The target was the sulfur carrier protein ThiS from the PVC group: MPKVILNGKETEFAEGENLQSFLRSRKPGVKNLIIEWNGKILTEKDPLETFTLKDGDTLNLFSMVGGG

The starting binder was a nanobody: QVQLVESGGGLVQAGGSLRLSCAASGRTSDISAIGWFRQAPGKEREIVGAILWGHGYPYYADSVRGRVTISRDYAQNTVYLQMNSLKPEDTAVYYCAAYEPKHDIIIIDIDEADYWGQGTQVTVSS

Co-folded model of the target and the binder:
């Protein structure tokens, strides 16, 4: 079972899953998303569907100015 | 526990600059991000910007974009808010807030903050 480290915690993902699919299944509708993926900063402007997750990847997810 | 202390506030003329500090102590390994907020008299507290604790990536609210810079001194566990081209409407009490790691997503807003500082007053005269 492949896993990423999401905000410091092991989290399973489907083998071959891309970053966009992973994020949409967990937090659809989140605004101003900042993604730290293996030390690289990505935003919703990046082509997230082109980034394939790998076992052991590190993800930290932030919503800047989230809804109240 | 994490303790936050803001400093650097004061009186400044419009067009001037000021640098605020947010010093973190305690279990600073529990910090994932620091947010800067402000509250003007009679208004709700609002975000000014934020910075990722580890990476150092900054975020700025539209109301201050281009006029502020947020940075971190890793050796002193301190975050700075450099404010330039200050306007009377920037008059407020400025607060820093800290956010611990959360399983799903870390929401940088007032309601999700885990720790708050006591605030520092900034007064911009015309």
């Amino acid at each position: 079972m492949p896993k990423v480290i999401l905000n410091g915690k092991e989290t399973e993902f489907a083998e071959g899953e891309n970053l966009q699919s992973f994020l949409r299944s967990r937090k659809p509708g989140v605004k101003n998303l900042i993604i730290e993926w293996n030390g690289k900063i990505l935003t919703e402007k990046d082509p997230l569907e082109t980034f394939t997750l790998k076992d052991g990847d590190t993800l930290n997810l932030f919503s800047m100015v989230g809804g109240g | 526990q994490v303790q936050l202390v803001e400093s650097g506030g004061g009186l400044v003329q419009a067009g001037g600059s000021l640098r605020l500090s947010c010093a973190a102590s305690g279990r600073t390994s529990d910090i994932s991000a620091i947010g800067w907020f402000r509250q003007a008299p009679g208004k709700e507290r609002e975000i000014v910007g934020a910075i990722l604790w580890g990476h150092g990536y900054p975020y700025y609210a539209d109301s201050v974009r281009g006029r502020v810079t947020i940075s971190r001194d890793y050796a002193q566990n301190t975050v700075y808010l450099q404010m330039n081209s200050l306007k009377p409407e920037d008059t407020a009490v400025y607060y820093c807030a800290a956010y611990e790691p959360k399983h799903d997503i870390i929401i940088i807003d007032i309601d999700e903050a885990d720790y708050w500082g006591q605030g520092t007053q900034v007064t911009v005269s015309s």

The site centred on the target strand from N60 to M64. The binder's CDR3 paired with this strand and the next residue, V65, through backbone hydrogen bonds from I106 and I108. Binder S32, A33, L52 and I106 surrounded target F62, while H55 and Y57 of CDR2 covered target I34, E36 and I41.

Every structure here came from a model, and every effect on binding was predicted from those structures, not measured. Numbering runs sequentially along each chain, following no antibody scheme. Each design was built on the best so far, which we'll call the template.

## Design 1

The sequence containing L52→Y/K102→S was predicted to bind far more loosely. Tyrosine kept leucine's contact with target F62 and reached N60, while serine, like the lysine before it, only brushed the target. Binder S32 lost target F62 and binder H55 lost target I41, so the ring may have displaced its neighbours.

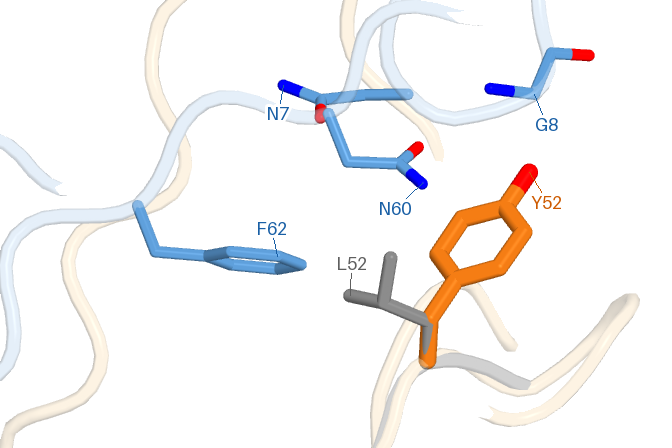
L52→Y near target N60 and F62, with the old side chain in gray overlaid on the new pose, the new one in orange and target residues in blue. Here and below, any dashes link polar atoms that lie close in one sampled model; only those that persist from model to model count as bonds in the text.

## Design 2

Think of I106→L/I107→V as a predicted downgrade to binding. Leucine kept the backbone bonds to target L61 and S63 but lost N7, and the shorter valine let go of target G66. Binder I108 also lost its hydrogen bond to target V65, suggesting that strand pairing depended on side-chain shape.

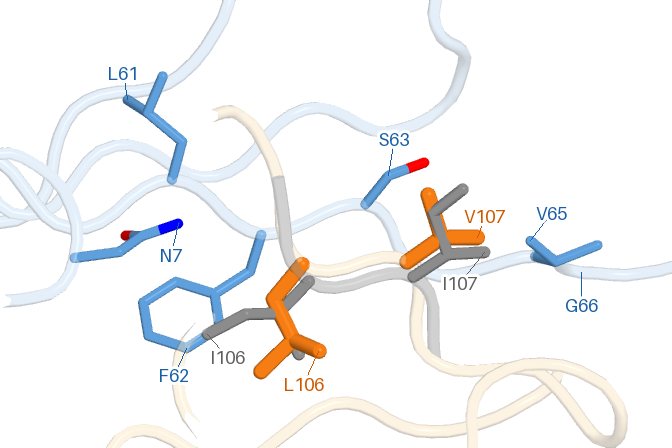
I106→L/I107→V beside target N7, F62, V65 and G66.

## Design 3

When S32→G/I108→N was introduced, the modelled complex was much weaker. In the template, S32 touched target F62 and I108 lay against target M64. The variant could not be placed reliably, so we can only suspect that polar asparagine suited that methionine poorly.

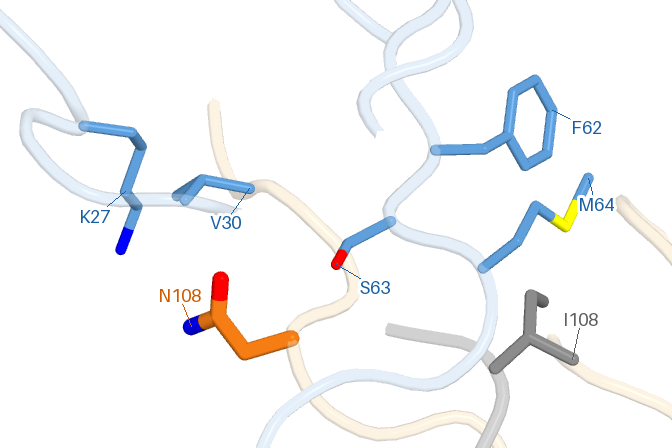
I108→N overlaid on the template's pose, near target S63 and M64.

## Design 4

Where S32→D/I107→V was made, predicted affinity fell steeply. Aspartate gave up serine's contact with target F62, and valine lost target G66. The binder shifted, and its A33 also left the F62 ring. A charge may have been unwelcome beside that aromatic surface.

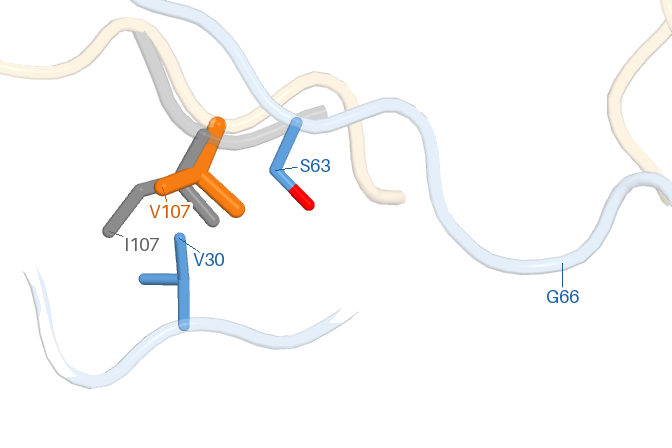
I107→V with target V30, S63 and G66.

## Design 5

Under Y57→W/I106→Q, computed affinity went down sharply. The original tyrosine covered target I34 and I41, and the isoleucine rested on target N7 and F62. Added bulk or polarity could have spoiled those fits, but no dependable structure emerged to show it.

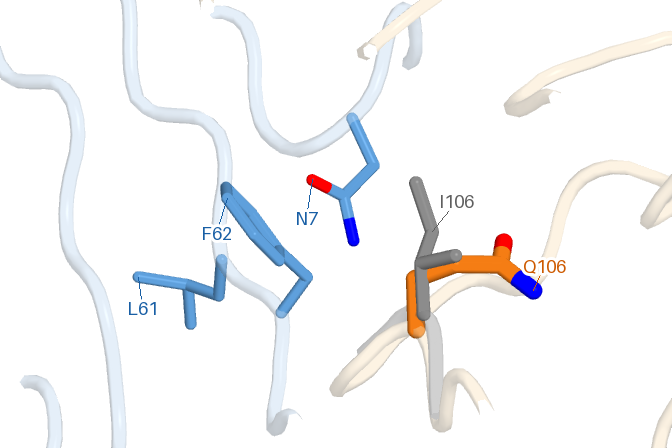
I106→Q with target N7, L61 and F62.

## Design 6

The predicted verdict on S32→G/Y57→F was greatly reduced binding. Phenylalanine preserved tyrosine's contacts with target I34 and I41, while glycine, lacking a side chain, only grazed target F62. Binder H55 lost target I41 but gained a hydrogen bond to E36. These modest changes did not explain so large a loss.

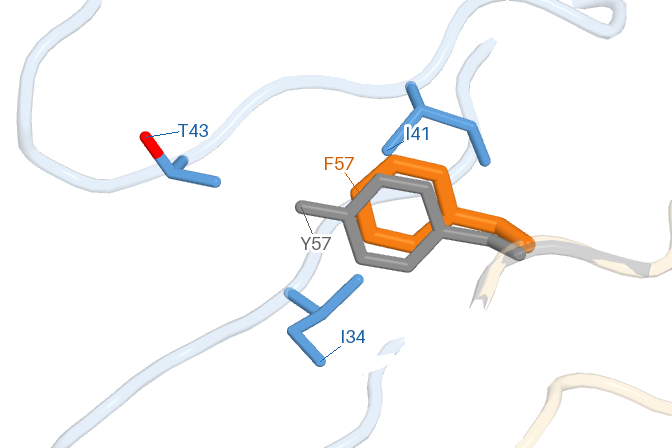
Y57→F with target I34, I41 and T43.

## Design 7

The sequence containing S32→H/Y57→K was expected to bind much more loosely. Histidine left target F62 for N7 and a hydrogen bond to N60. Lysine kept target I41 and bonded to the G39 backbone, but abandoned I34. The binder shifted, and the new polar contacts apparently could not repay the lost packing.

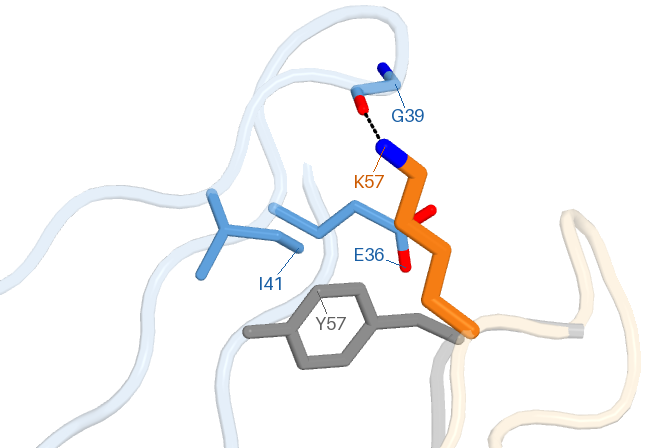
Y57→K near target E36, G39 and I41, with the template overlaid on the new pose.

## Design 8

L52→T/Y57→R amounted to a downgrade in predicted binding. Threonine stayed on target F62 and hydrogen-bonded to E36, while arginine bonded to the backbone of target G39 and gave up I34. Extra hydrogen bonds may have been a poor trade for hydrophobic cover.

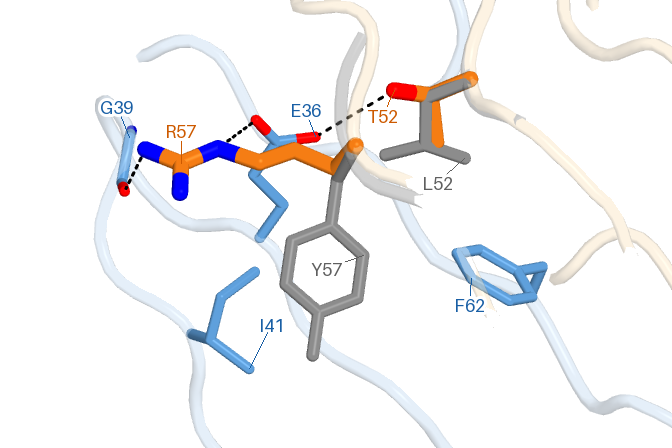
L52→T/Y57→R near target E36, G39, I41 and F62, with the template overlaid on the new pose.

## Design 9

When L52→F/D104→R was introduced, the computed complex was far weaker. Phenylalanine touched target F62 and added N60, and binder H55 again lost target I41. Arginine retained aspartate's backbone bond to target N7. Either the bulkier ring or the reversed charge could have been responsible.

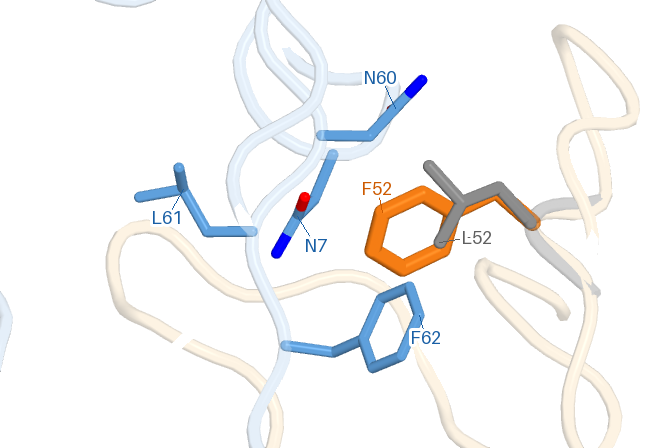
L52→F near target N60 and F62, with the template overlaid on the new pose.

## Design 10

Where L52→P/I108→P was made, expected affinity plunged. The template's L52 touched target F62, and its I108 paired with target S63 and V65. Proline has no backbone amide hydrogen to donate and plausibly broke that pairing, though the pose was too uncertain to tell.

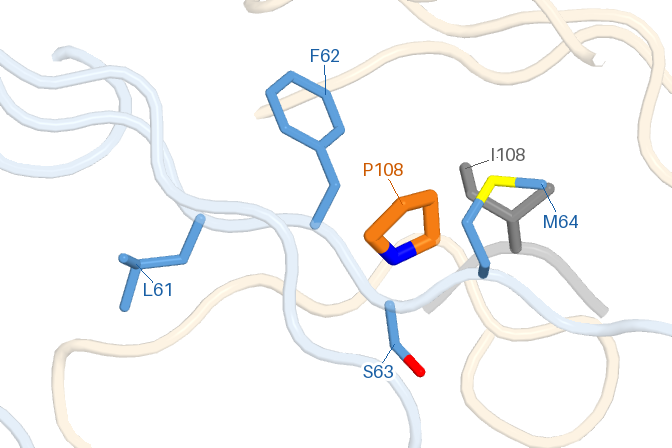
I108→P beside target L61 through M64.

## Design 11

Under H55→R/I108→S, predicted affinity went far down. Histidine had rested on target E36 and I41, and isoleucine on target M64. A small polar serine would cover methionine poorly, but without a trustworthy pose that remained a guess.

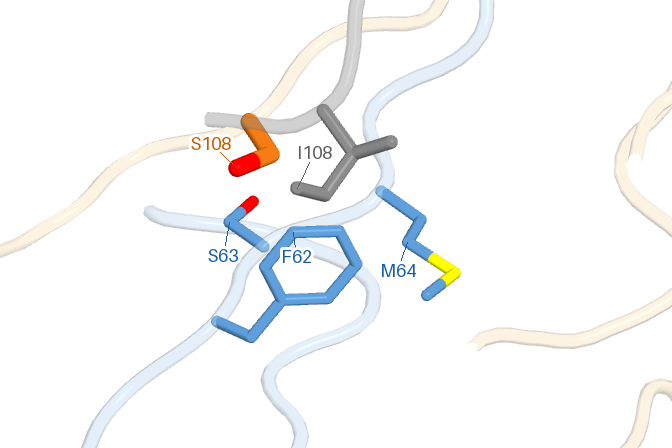
I108→S with target F62, S63 and M64.

## Design 12

The computed verdict on L52→M/I106→V was reduced binding. Methionine maintained the contact with target F62. Valine kept the backbone bonds but, one carbon shorter, no longer reached target N7 or F62, and binder I108 lost its bond to target V65. The pairing seemed to need side-chain support.

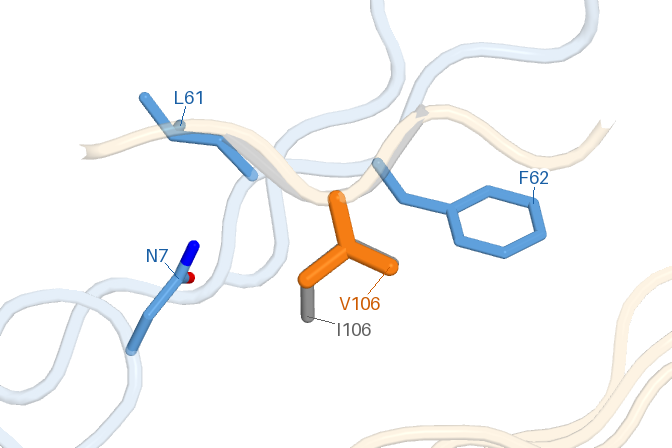
I106→V with target N7, L61 and F62.

## Design 13

The sequence containing L52→Y/Y59→D bound far more loosely in the model. The new tyrosine stayed on target F62, but binder S32 and H55 lost the same contacts as in design 1. Aspartate kept target M64 and lost V65, leaving a probably costly charge against a hydrophobic patch.

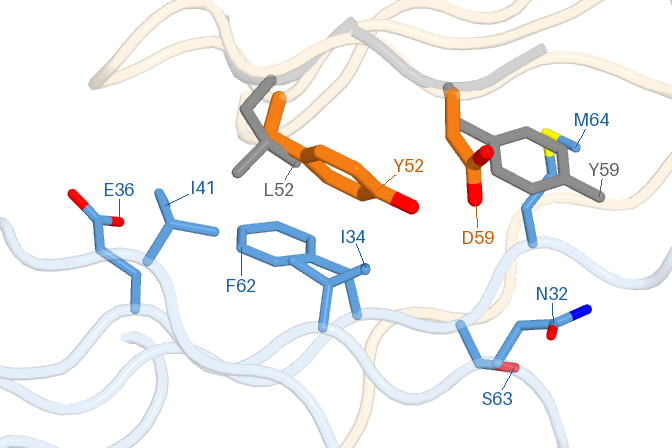
L52→Y/Y59→D with target I34, I41, F62 and M64.

## Design 14

Think of I105→Y/I107→S as a downgrade in modelled binding. Tyrosine stayed against target V30 and L61 but exchanged K27 for P28, and serine lost target G66. The two isoleucines may simply have fitted this surface more closely.

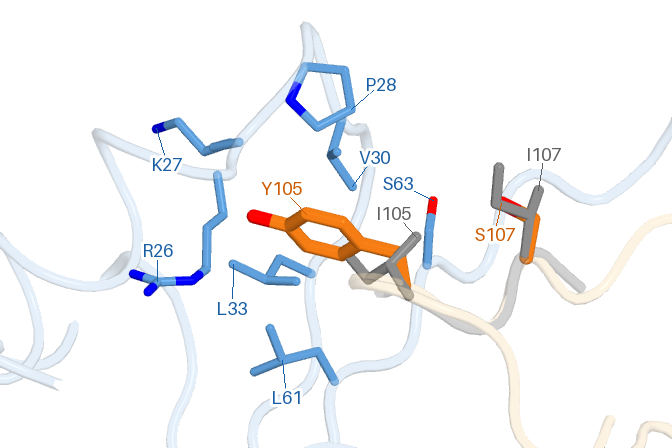
I105→Y/I107→S with target K27, P28, V30, L61 and S63.

## Design 15

When G54→R/H55→T was introduced, the predicted complex was tighter. Arginine skimmed target E36 and N60, where glycine had made no lasting contact. Threonine kept histidine's packing on target E36 and I41, added G39 and hydrogen-bonded to E36. Gaining a polar bond without sacrificing packing probably helped, though neither replacement was tested alone. Both were carried into the new template.

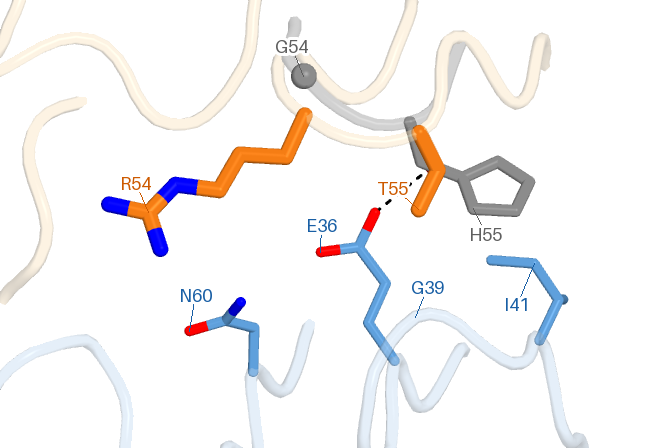
G54→R/H55→T with target E36, G39, I41 and N60.

## Design 16

Where L52→V/D104→E was made, computed affinity dropped far below the new template's. There, leucine spanned target E36, F62 and M64, whereas valine reached only F62. Glutamate preserved what aspartate now had, including a salt bridge to target R26. With binder T55 also losing target I41, thinner packing seemed the likelier cause.

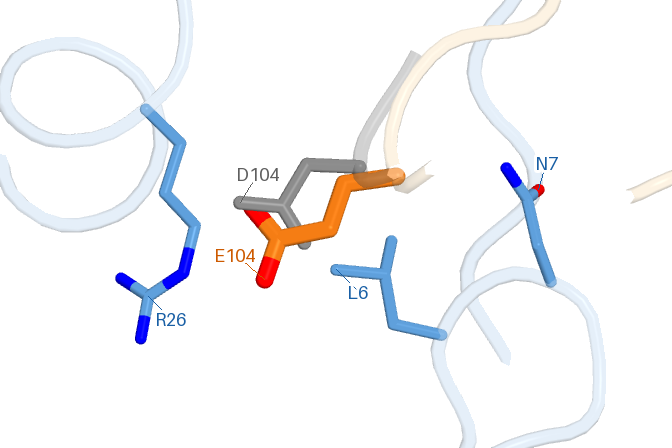
D104→E with target L6, N7 and R26.

## Design 17

Under H103→G/D111→G, predicted affinity went up. Binder position 103 kept its backbone bond to target N7, and binder position 111 had no stable contact before or after. The contacts left the gain unexplained, although glycine may have eased strain in the loop. Both replacements were kept.

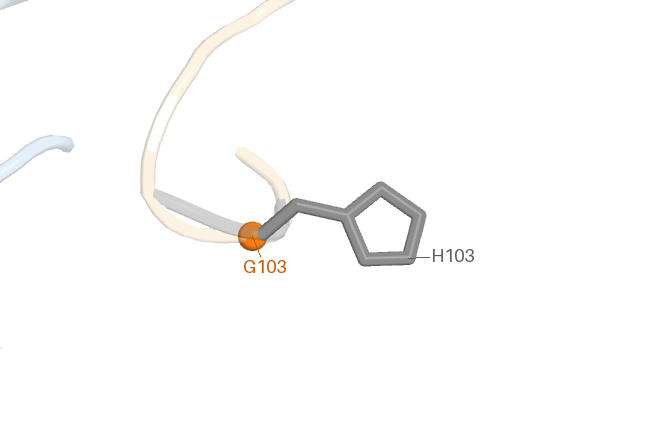
H103→G, with no target residue close enough to draw.

## What the target asked for

The best design overall carried G54→R/H55→T/H103→G/D111→G and was predicted to bind far better than the start: QVQLVESGGGLVQAGGSLRLSCAASGRTSDISAIGWFRQAPGKEREIVGAILWRTGYPYYADSVRGRVTISRDYAQNTVYLQMNSLKPEDTAVYYCAAYEPKGDIIIIDIGEADYWGQGTQVTVSS

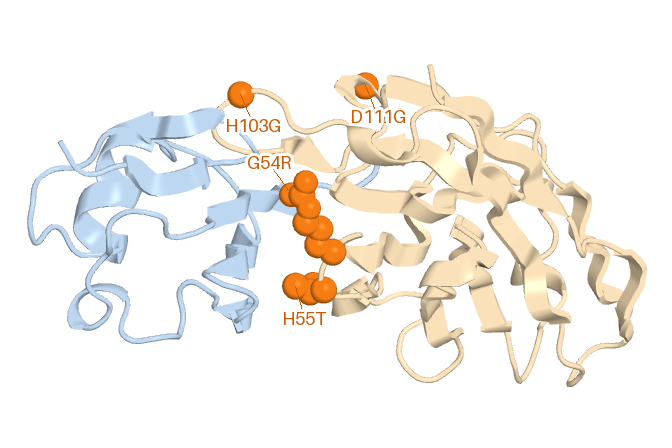
The whole final complex, with the target pale blue, the binder pale orange and side chains that differ from the start as orange spheres.

The predictions favored a CDR3 paired backbone to backbone with target L61, S63 and V65, supported by isoleucines at binder positions 105 to 108. Nearby, they favored glycines at binder 103 and 111, and an aspartate at 104 facing target R26.

Around target F62, the preferred binder had small residues at 32 and 33 and leucine at 52. Its tyrosines at 57 and 59 covered target I34, I41 and M64, and its threonine at 55, alongside arginine at 54, hydrogen-bonded to target E36.

Replacements always came in pairs, so individual blame remained an inference. Still, the predictions argued against reshaping binder 52, charging 32, 57 or 59, putting polar residues at 106 or 108, or placing proline in the paired strand. New hydrogen bonds appeared to pay only when the hydrophobic packing around them survived.